Fitting an antibody to the strands of a DUF1573 protein

A binding site built largely from beta strands poses a mixed chemical problem. Its leucines and valines offer greasy surface to cover, but they lie among charged side chains and backbone groups that need hydrogen bond partners once water is displaced. Here the site belongs to a DUF1573 domain-containing protein from Siphonobacter, possibly a single domain of it, and the binder is an antibody Fv.

Target sequence: MKSKFVVGLLCWGLLFSCNTGKQETTTTDDPTKFPILKFDQPEVDLGKVTEGDTLLHRFAFKNTGNAPLVIQSASASCGCTVPVIPLKPIAPGDTSSLLVKFNSKNKVGANTKTVTVVSNTKPETTTVAFRVEVLETSTH

Starting antibody: VH: QVQLVQSGAEVKKPGASVKVSCKAFGYTLLPYYIHWVRQAPGQGLEWVGWIDFEKGETRYAQKFQGRVTMTRDTSISTAYMELSRLRSDDTAVYYCARTPAVTQPAMKSWGQGTMVTVSS VL: DIQMTQSPSSVSASVGDRVTIACQASQYLEYSLNWYQQRPGKAPQLLIYAEMFLDSGVPSRFSGSGSGTDFTLTINSLQPEDFATYYCQQDYDYPFTFGGGTKLEIK

Folding the sequences together gives this model.
Amino acid sequence: MKSKFVVGLLCWGLLFSCNTGKQETTTTDDPTKFPILKFDQPEVDLGKVTEGDTLLHRFAFKNTGNAPLVIQSASASCGCTVPVIPLKPIAPGDTSSLLVKFNSKNKVGANTKTVTVVSNTKPETTTVAFRVEVLETSTH
Amino acid sequence: QVQLVQSGAEVKKPGASVKVSCKAFGYTLLPYYIHWVRQAPGQGLEWVGWIDFEKGETRYAQKFQGRVTMTRDTSISTAYMELSRLRSDDTAVYYCARTPAVTQPAMKSWGQGTMVTVSS
Amino acid sequence: DIQMTQSPSSVSASVGDRVTIACQASQYLEYSLNWYQQRPGKAPQLLIYAEMFLDSGVPSRFSGSGSGTDFTLTINSLQPEDFATYYCQQDYDYPFTFGGGTKLEIK
Repeated sequence: MKSKFVVGLLCWGLLFSCNTGKQETTTTDDPTKFPILKFDQPEVDLGKVTEGDTLLHRFAFKNTGNAPLVIQSASASCGCTVPVIPLKPIAPGDTSSLLVKFNSKNKVGANTKTVTVVSNTKPETTTVAFRVEVLETSTH
Repeated sequence: QVQLVQSGAEVKKPGASVKVSCKAFGYTLLPYYIHWVRQAPGQGLEWVGWIDFEKGETRYAQKFQGRVTMTRDTSISTAYMELSRLRSDDTAVYYCARTPAVTQPAMKSWGQGTMVTVSS
Repeated sequence: DIQMTQSPSSVSASVGDRVTIACQASQYLEYSLNWYQQRPGKAPQLLIYAEMFLDSGVPSRFSGSGSGTDFTLTINSLQPEDFATYYCQQDYDYPFTFGGGTKLEIK
């Protein structure tokens, strides 16, 4: 077992060569290590769909931080919109995406939908959005 | 509910060409791909390529590059696949399949298949 | 090319059983794995897209799970009409490749 008193002697003639530190300390959060969630296009216009169609969109993102990024949850502004998150941590510099499924049934007209993503970043929440125009079914 | 109807069975000699048609019926206003997938007797499924029905752009599996041509005629809602320099191992059922949209790549609607037999 | 490996190649099961079919990709996929059912003499039909979403009209006894390289199709409470061959397929990168298929035989 290492003695933490090795540090206790360091404060003498060497002045602060004994940054005791608090050695301490050790395996807690490192404030210089943080993930950053950066979406390529956090707001997108997905054009038009016909009512009843299902639309899939991938919101691409990159971890531009220096610690692993973890997507913890995602939620949408309506039940018509289902987000799917990557379950694997995203290493610094790596990319991934948030998948969003939109069900256009009973949504004729202009739609703007948001997805709130919770992650291990500061701030913890990030929002993406899409717009889509849902057209009525034609009889021709 | 998109329905895809393919042309009838073909019997060809080695070295010939075959052109299979795939006519779409049903309501859609969105751009979509038509895929071609083949299945040799007793075997699994093999992707041949796709065509963007609106734009006419194509992508082929490398195995077929140089022998396959995919085209479409938008005025009659029909896609075509032509395979040239046929060999006996091209004997298969050829399916067309349609995505719901170019942004959703799963093959939702399938034609009934066209048997192409290559024999001397 | 992304290689898709299915196992088992065939399985026999009784009505009411739970059946799982595995699919493994040679590289990581992201939201790009689909499942198809092909009944004898018929065209394939889409069951599951984007790894987990049931196509409209597909019975809820079917489910897809997994991510990355390892994927599973599960059929709960097997029915006689589920006799078919099942294929996984990736649409992540060209060429879009299929697994070798799993033939499900009902005892």

All structures and outcomes here are computed predictions that no experiment has checked. Residues are numbered sequentially along each chain, not by an antibody scheme. Antibody residues are marked heavy or light, and each design is compared with the parent, the best design so far.

At the start, light Glu30 and light Tyr31 in CDR-L1 hydrogen bond to target Arg58 and Ser97. Light Phe53 in CDR-L2 lies against target Val82, Val84 and Lys101, while the heavy chain makes packing contacts through CDR-H1 and CDR-H3.

The first design combines heavy T103N with light E30T and F53L. Put simply, it is predicted to stick far less tightly. No reliable pose emerges, so only the old contacts offer clues. Threonine may be too short to keep light Glu30's hydrogen bonds to target Ser96 and Ser97, and leucine lacks the broad face of light Phe53. The parent stays.

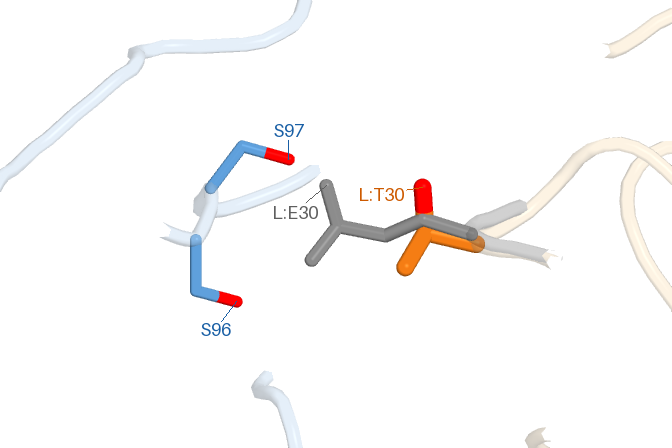
Light E30T beside target Ser96 and Ser97, with the old side chain gray, the new one orange and target residues blue. In every panel, a dashed line is a polar contact in that particular model; the text follows the consensus of the predictions, so the two can differ.

With the parent as the baseline, light E30D and S32P sharply lower predicted affinity, leaving the binding geometry uncertain. Aspartate keeps the charge but shortens the reach toward the target serines. Proline removes the hydroxyl of light Ser32, a hydrogen bond partner of target Arg58, and may also distort CDR-L1.

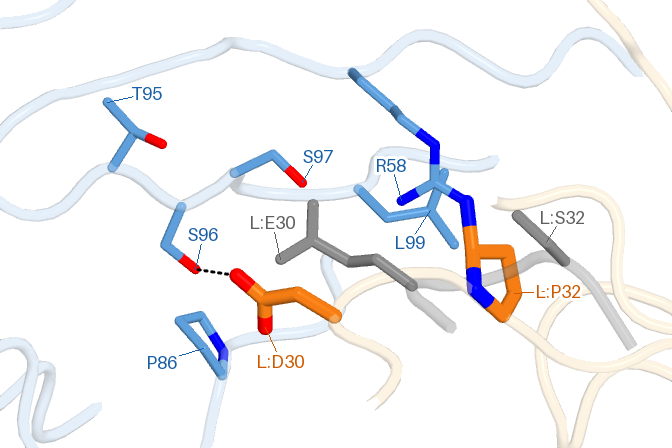
Light E30D and S32P with target Arg58, Ser96 and Ser97.

The antibody with light Y31L and M52I is expected to bind far less avidly than the parent. It cannot be placed with confidence. In the parent, light Tyr31 rests against target Arg58, Val84 and Leu99 and hydrogen bonds to the backbone of target Val84 and Ser97. Leucine offers neither ring nor hydroxyl, a plausible cause, although replacing light Met52 also alters a contact with target Val84.

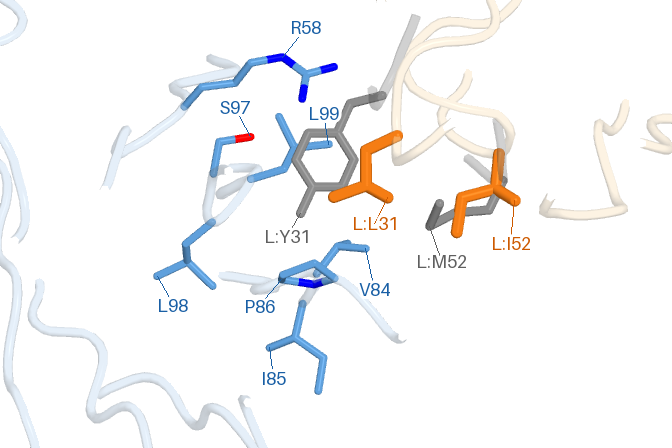
Light Y31L and M52I with target Arg58, Val84, Ser97 and Leu99.

Heavy T28S and V102G make the modelled antibody stick more tightly, and this design becomes the parent. Heavy position 28 makes no lasting contact either way, and the new CDR-H3 glycine only grazes target Leu46 and Leu56. The pose shifts, however: heavy Tyr32 gains hydrogen bonds to target Thr50 and Asp53, while heavy Leu30 leaves target Val49. The benefit is probably indirect, coming from how the loops settle.

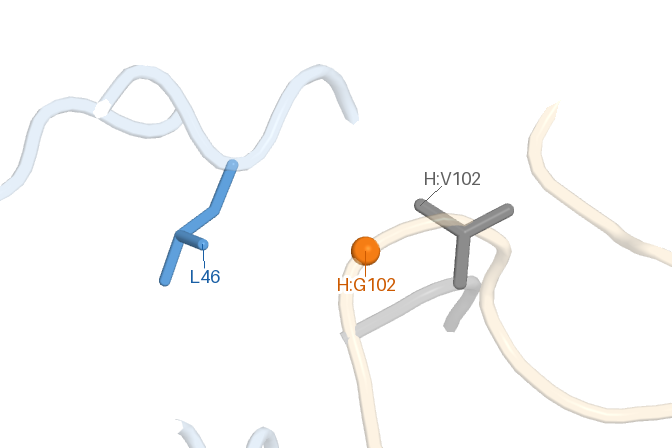
Heavy V102G near target Leu46.

Against this new parent, heavy T103S with light M52N and Y92D greatly lowers computed affinity, and no dependable pose remains. Heavy Thr103 in the parent touches target Leu55 and hydrogen bonds to the backbone of target Leu56, a bond serine could keep. Light Tyr92 in CDR-L3 lies against target Arg58, where aspartate's complementary charge may be a poor trade for a ring. The three effects cannot be separated.

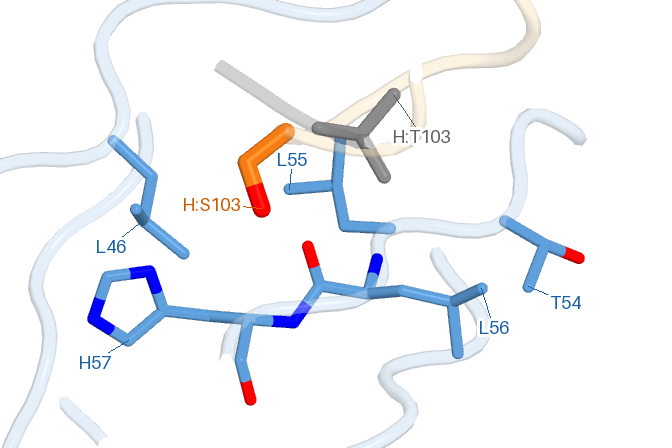
Heavy T103S with target Thr54, Leu55 and Leu56.

The design with heavy G102P and Q104M is predicted to bind much less avidly than the parent. In a shifted pose, the proline meets target Val49 and the methionine covers target Leu55 and Leu56. Yet heavy Pro100 loses target Asp53 and Leu55, and heavy Thr103 also comes off that leucine. New greasy contacts apparently fail to repay the disturbance to CDR-H3.

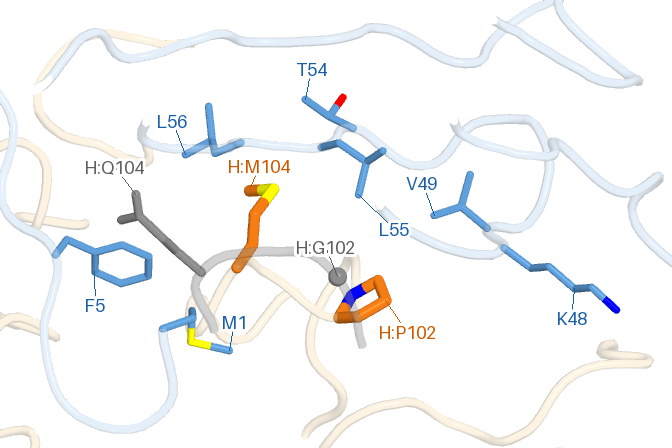
Heavy G102P and Q104M with target Val49, Leu55 and Leu56.

Heavy T103V and light Y28Q loosen the predicted grip. Valine has nearly threonine's shape, with a methyl in place of the hydroxyl. It still touches target Leu55, but the hydrogen bond to the target Leu56 backbone disappears, as does packing by heavy Pro100. Since light Tyr28 only brushes the target in the parent, the missing hydroxyl is the likelier cause.

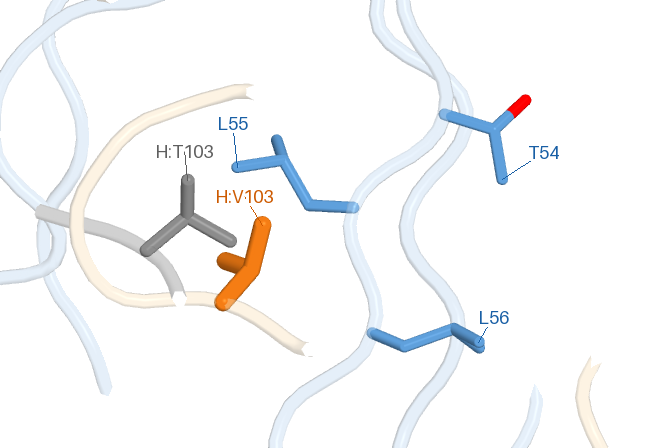
Heavy T103V with target Thr54, Leu55 and Leu56.

Relative to the parent, heavy P31L, G102V and P105D raise predicted affinity, and all three are carried forward. Heavy Leu31 keeps proline's contact with target Lys48 and adds target Val49. Heavy Val102 now sits against target Leu46 and Leu55, while heavy Asp105 finds no regular partner. Light Tyr31 also recovers hydrogen bonds to target Arg58 and Val84. Better hydrophobic coverage may explain the gain. Notice that the same valine makes no steady contact in the starting antibody: what a residue offers depends on the pose around it.

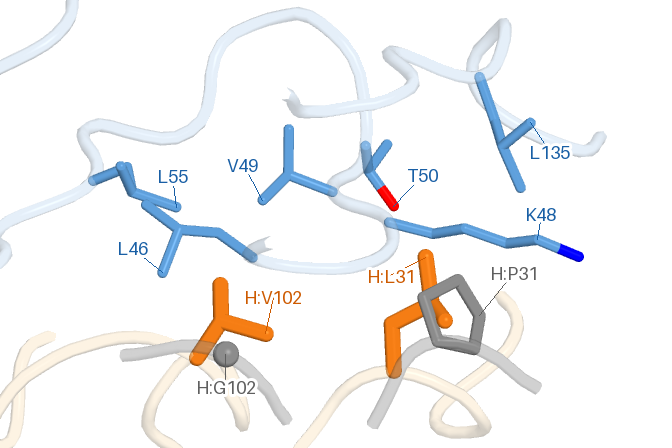
Heavy P31L and G102V with target Leu46, Lys48, Val49 and Leu55.

With heavy Y27H and V102W plus light Y28M, the antibody is expected to bind far less avidly, and its placement is unresolved. Tryptophan may be too bulky for the space heavy Val102 fills beside target Leu46 and Leu55. Disturbing heavy Tyr27's contact with target Thr137 could contribute too.

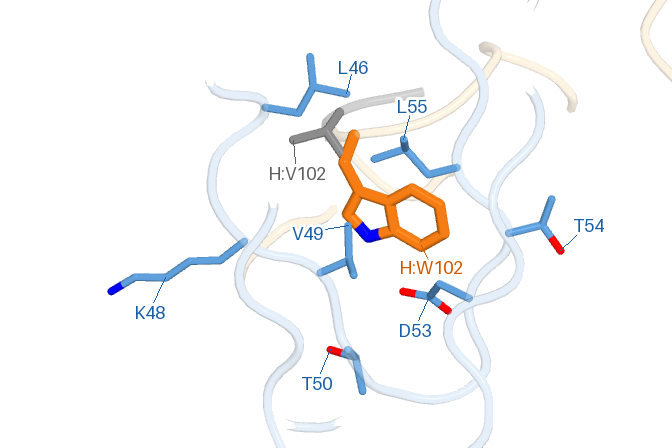
Heavy V102W with target Leu46, Val49 and Leu55.

Heavy S28I and P100A make the modelled antibody stick less tightly. Heavy position 28 still has no steady partner, while alanine only skims target Asp53, against which proline sits in the parent. The pose moves, and heavy Leu30 takes over target Lys48 and Val49 from heavy Leu31. The proline ring may supply both contact surface and a useful restraint on CDR-H3.

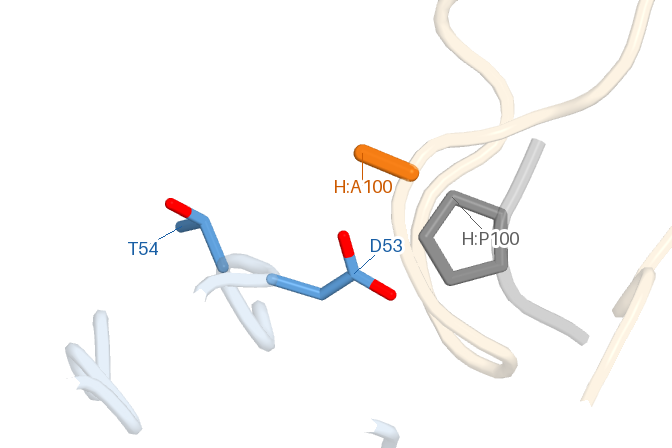
Heavy P100A beside target Asp53 and Thr54.

Compared with the parent, heavy Y32W and T103N with light F53L cut computed affinity steeply. No trustworthy pose results. Each mutation disturbs a working contact: heavy Tyr32's hydrogen bond to target Asp53, heavy Thr103's to the target Leu56 backbone, and light Phe53's packing against target Val84 and Lys101. Any of them could be responsible.

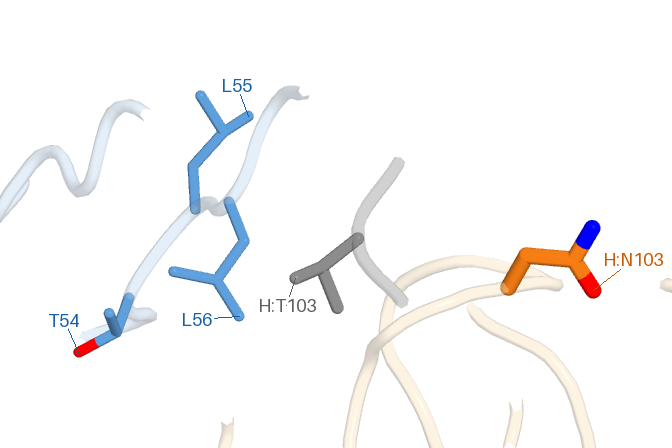
Heavy T103N with target Thr54, Leu55 and Leu56.

The design with heavy G26Q and light S32D and F53Y is predicted to bind much less avidly, with no clear pose. In the parent, heavy Gly26 skirts the target's tail and light Ser32 grazes target Arg58. Tyrosine might bring an unwelcome hydroxyl near target Val84, or losing glycine might strain CDR-H1, but the contacts do not settle the cause.

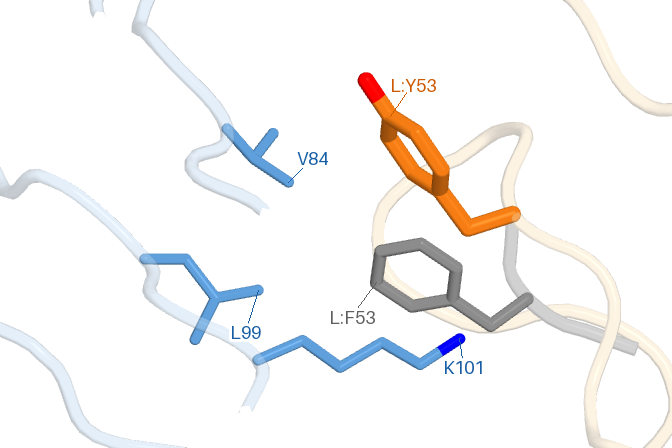
Light F53Y with target Val84, Leu99 and Lys101.

Put simply, heavy T103S and Q104P tighten predicted binding, and this design becomes the parent. Heavy Ser103 keeps the hydrogen bond to the target Leu56 backbone and also nestles against target Leu55. Heavy Pro104 makes no sustained contact, so any benefit from it probably comes through loop shape. Elsewhere, light Phe53 regains target Val82, and light Glu30 loses its packing against target Ser96. Serine's success here suggests that the earlier T103S design suffers from its light chain mutations or its different background.

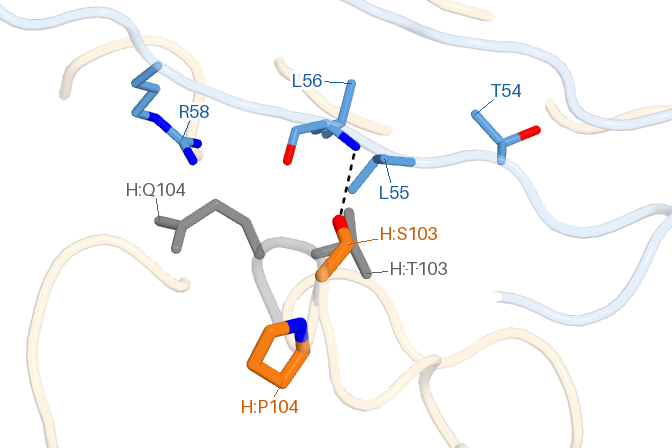
Heavy T103S and Q104P with target Leu55, Leu56 and Arg58.

From that baseline, heavy S103W and light Y31L greatly lower predicted affinity, leaving no convincing pose. Both mutations remove a hydroxyl from a residue that hydrogen bonds to target backbone, at Leu56 and Ser97 respectively, and tryptophan probably crowds the strand as well. Neither is kept.

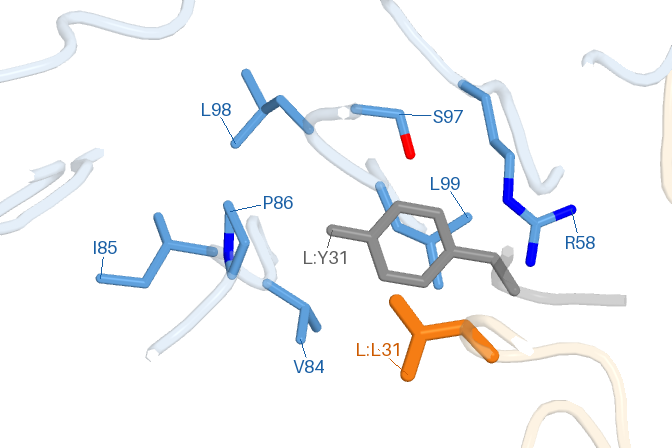
Light Y31L with target Arg58, Val84, Ser97 and Leu99.

The best design overall carries heavy T28S, P31L, T103S, Q104P and P105D, with heavy Val102 restored and the light chain unchanged. It is predicted to bind far better than the starting antibody, through a confidently modelled interface.

Final antibody: VH: QVQLVQSGAEVKKPGASVKVSCKAFGYSLLLYYIHWVRQAPGQGLEWVGWIDFEKGETRYAQKFQGRVTMTRDTSISTAYMELSRLRSDDTAVYYCARTPAVSPDAMKSWGQGTMVTVSS VL: DIQMTQSPSSVSASVGDRVTIACQASQYLEYSLNWYQQRPGKAPQLLIYAEMFLDSGVPSRFSGSGSGTDFTLTINSLQPEDFATYYCQQDYDYPFTFGGGTKLEIK

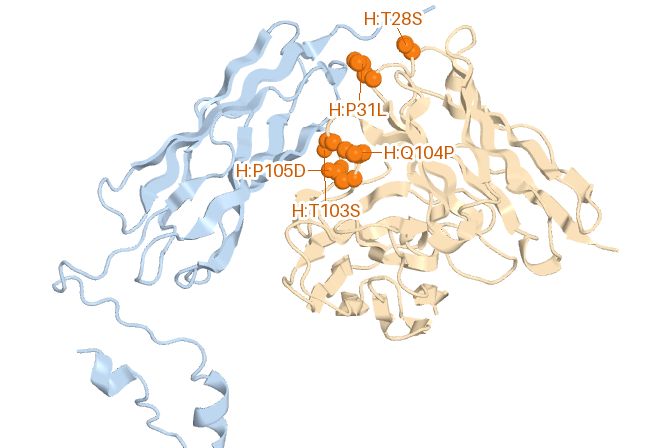
The whole final complex, with the target pale blue, the antibody pale orange and side chains that differ from the start as orange spheres.

Because every design changes several residues, lessons about single positions remain inferences. On the light chain, the predictions favor the long polar reach of light Glu30 toward target Ser97, the ring and hydroxyl of light Tyr31 among target Arg58, Val84, Ser97 and Leu99, and the plain aromatic face of light Phe53 over target Val82, Val84 and Lys101. Light Tyr49 and Met52 complete that packing. Every design that alters light position 30, 31, 32, 52 or 53 fares much worse, so these are best left alone.

On the heavy chain, the predictions favor a small hydroxyl side chain at position 103 for the target Leu56 backbone, and moderate hydrophobic ones at positions 31 and 102 for target Val49 and Leu55. They also favor keeping heavy Tyr32 and Pro100 against target Asp53. The changes to avoid are tryptophan at heavy 102 or 103, proline at heavy 102, and any trade of a hydrogen bond to target backbone for extra greasy surface.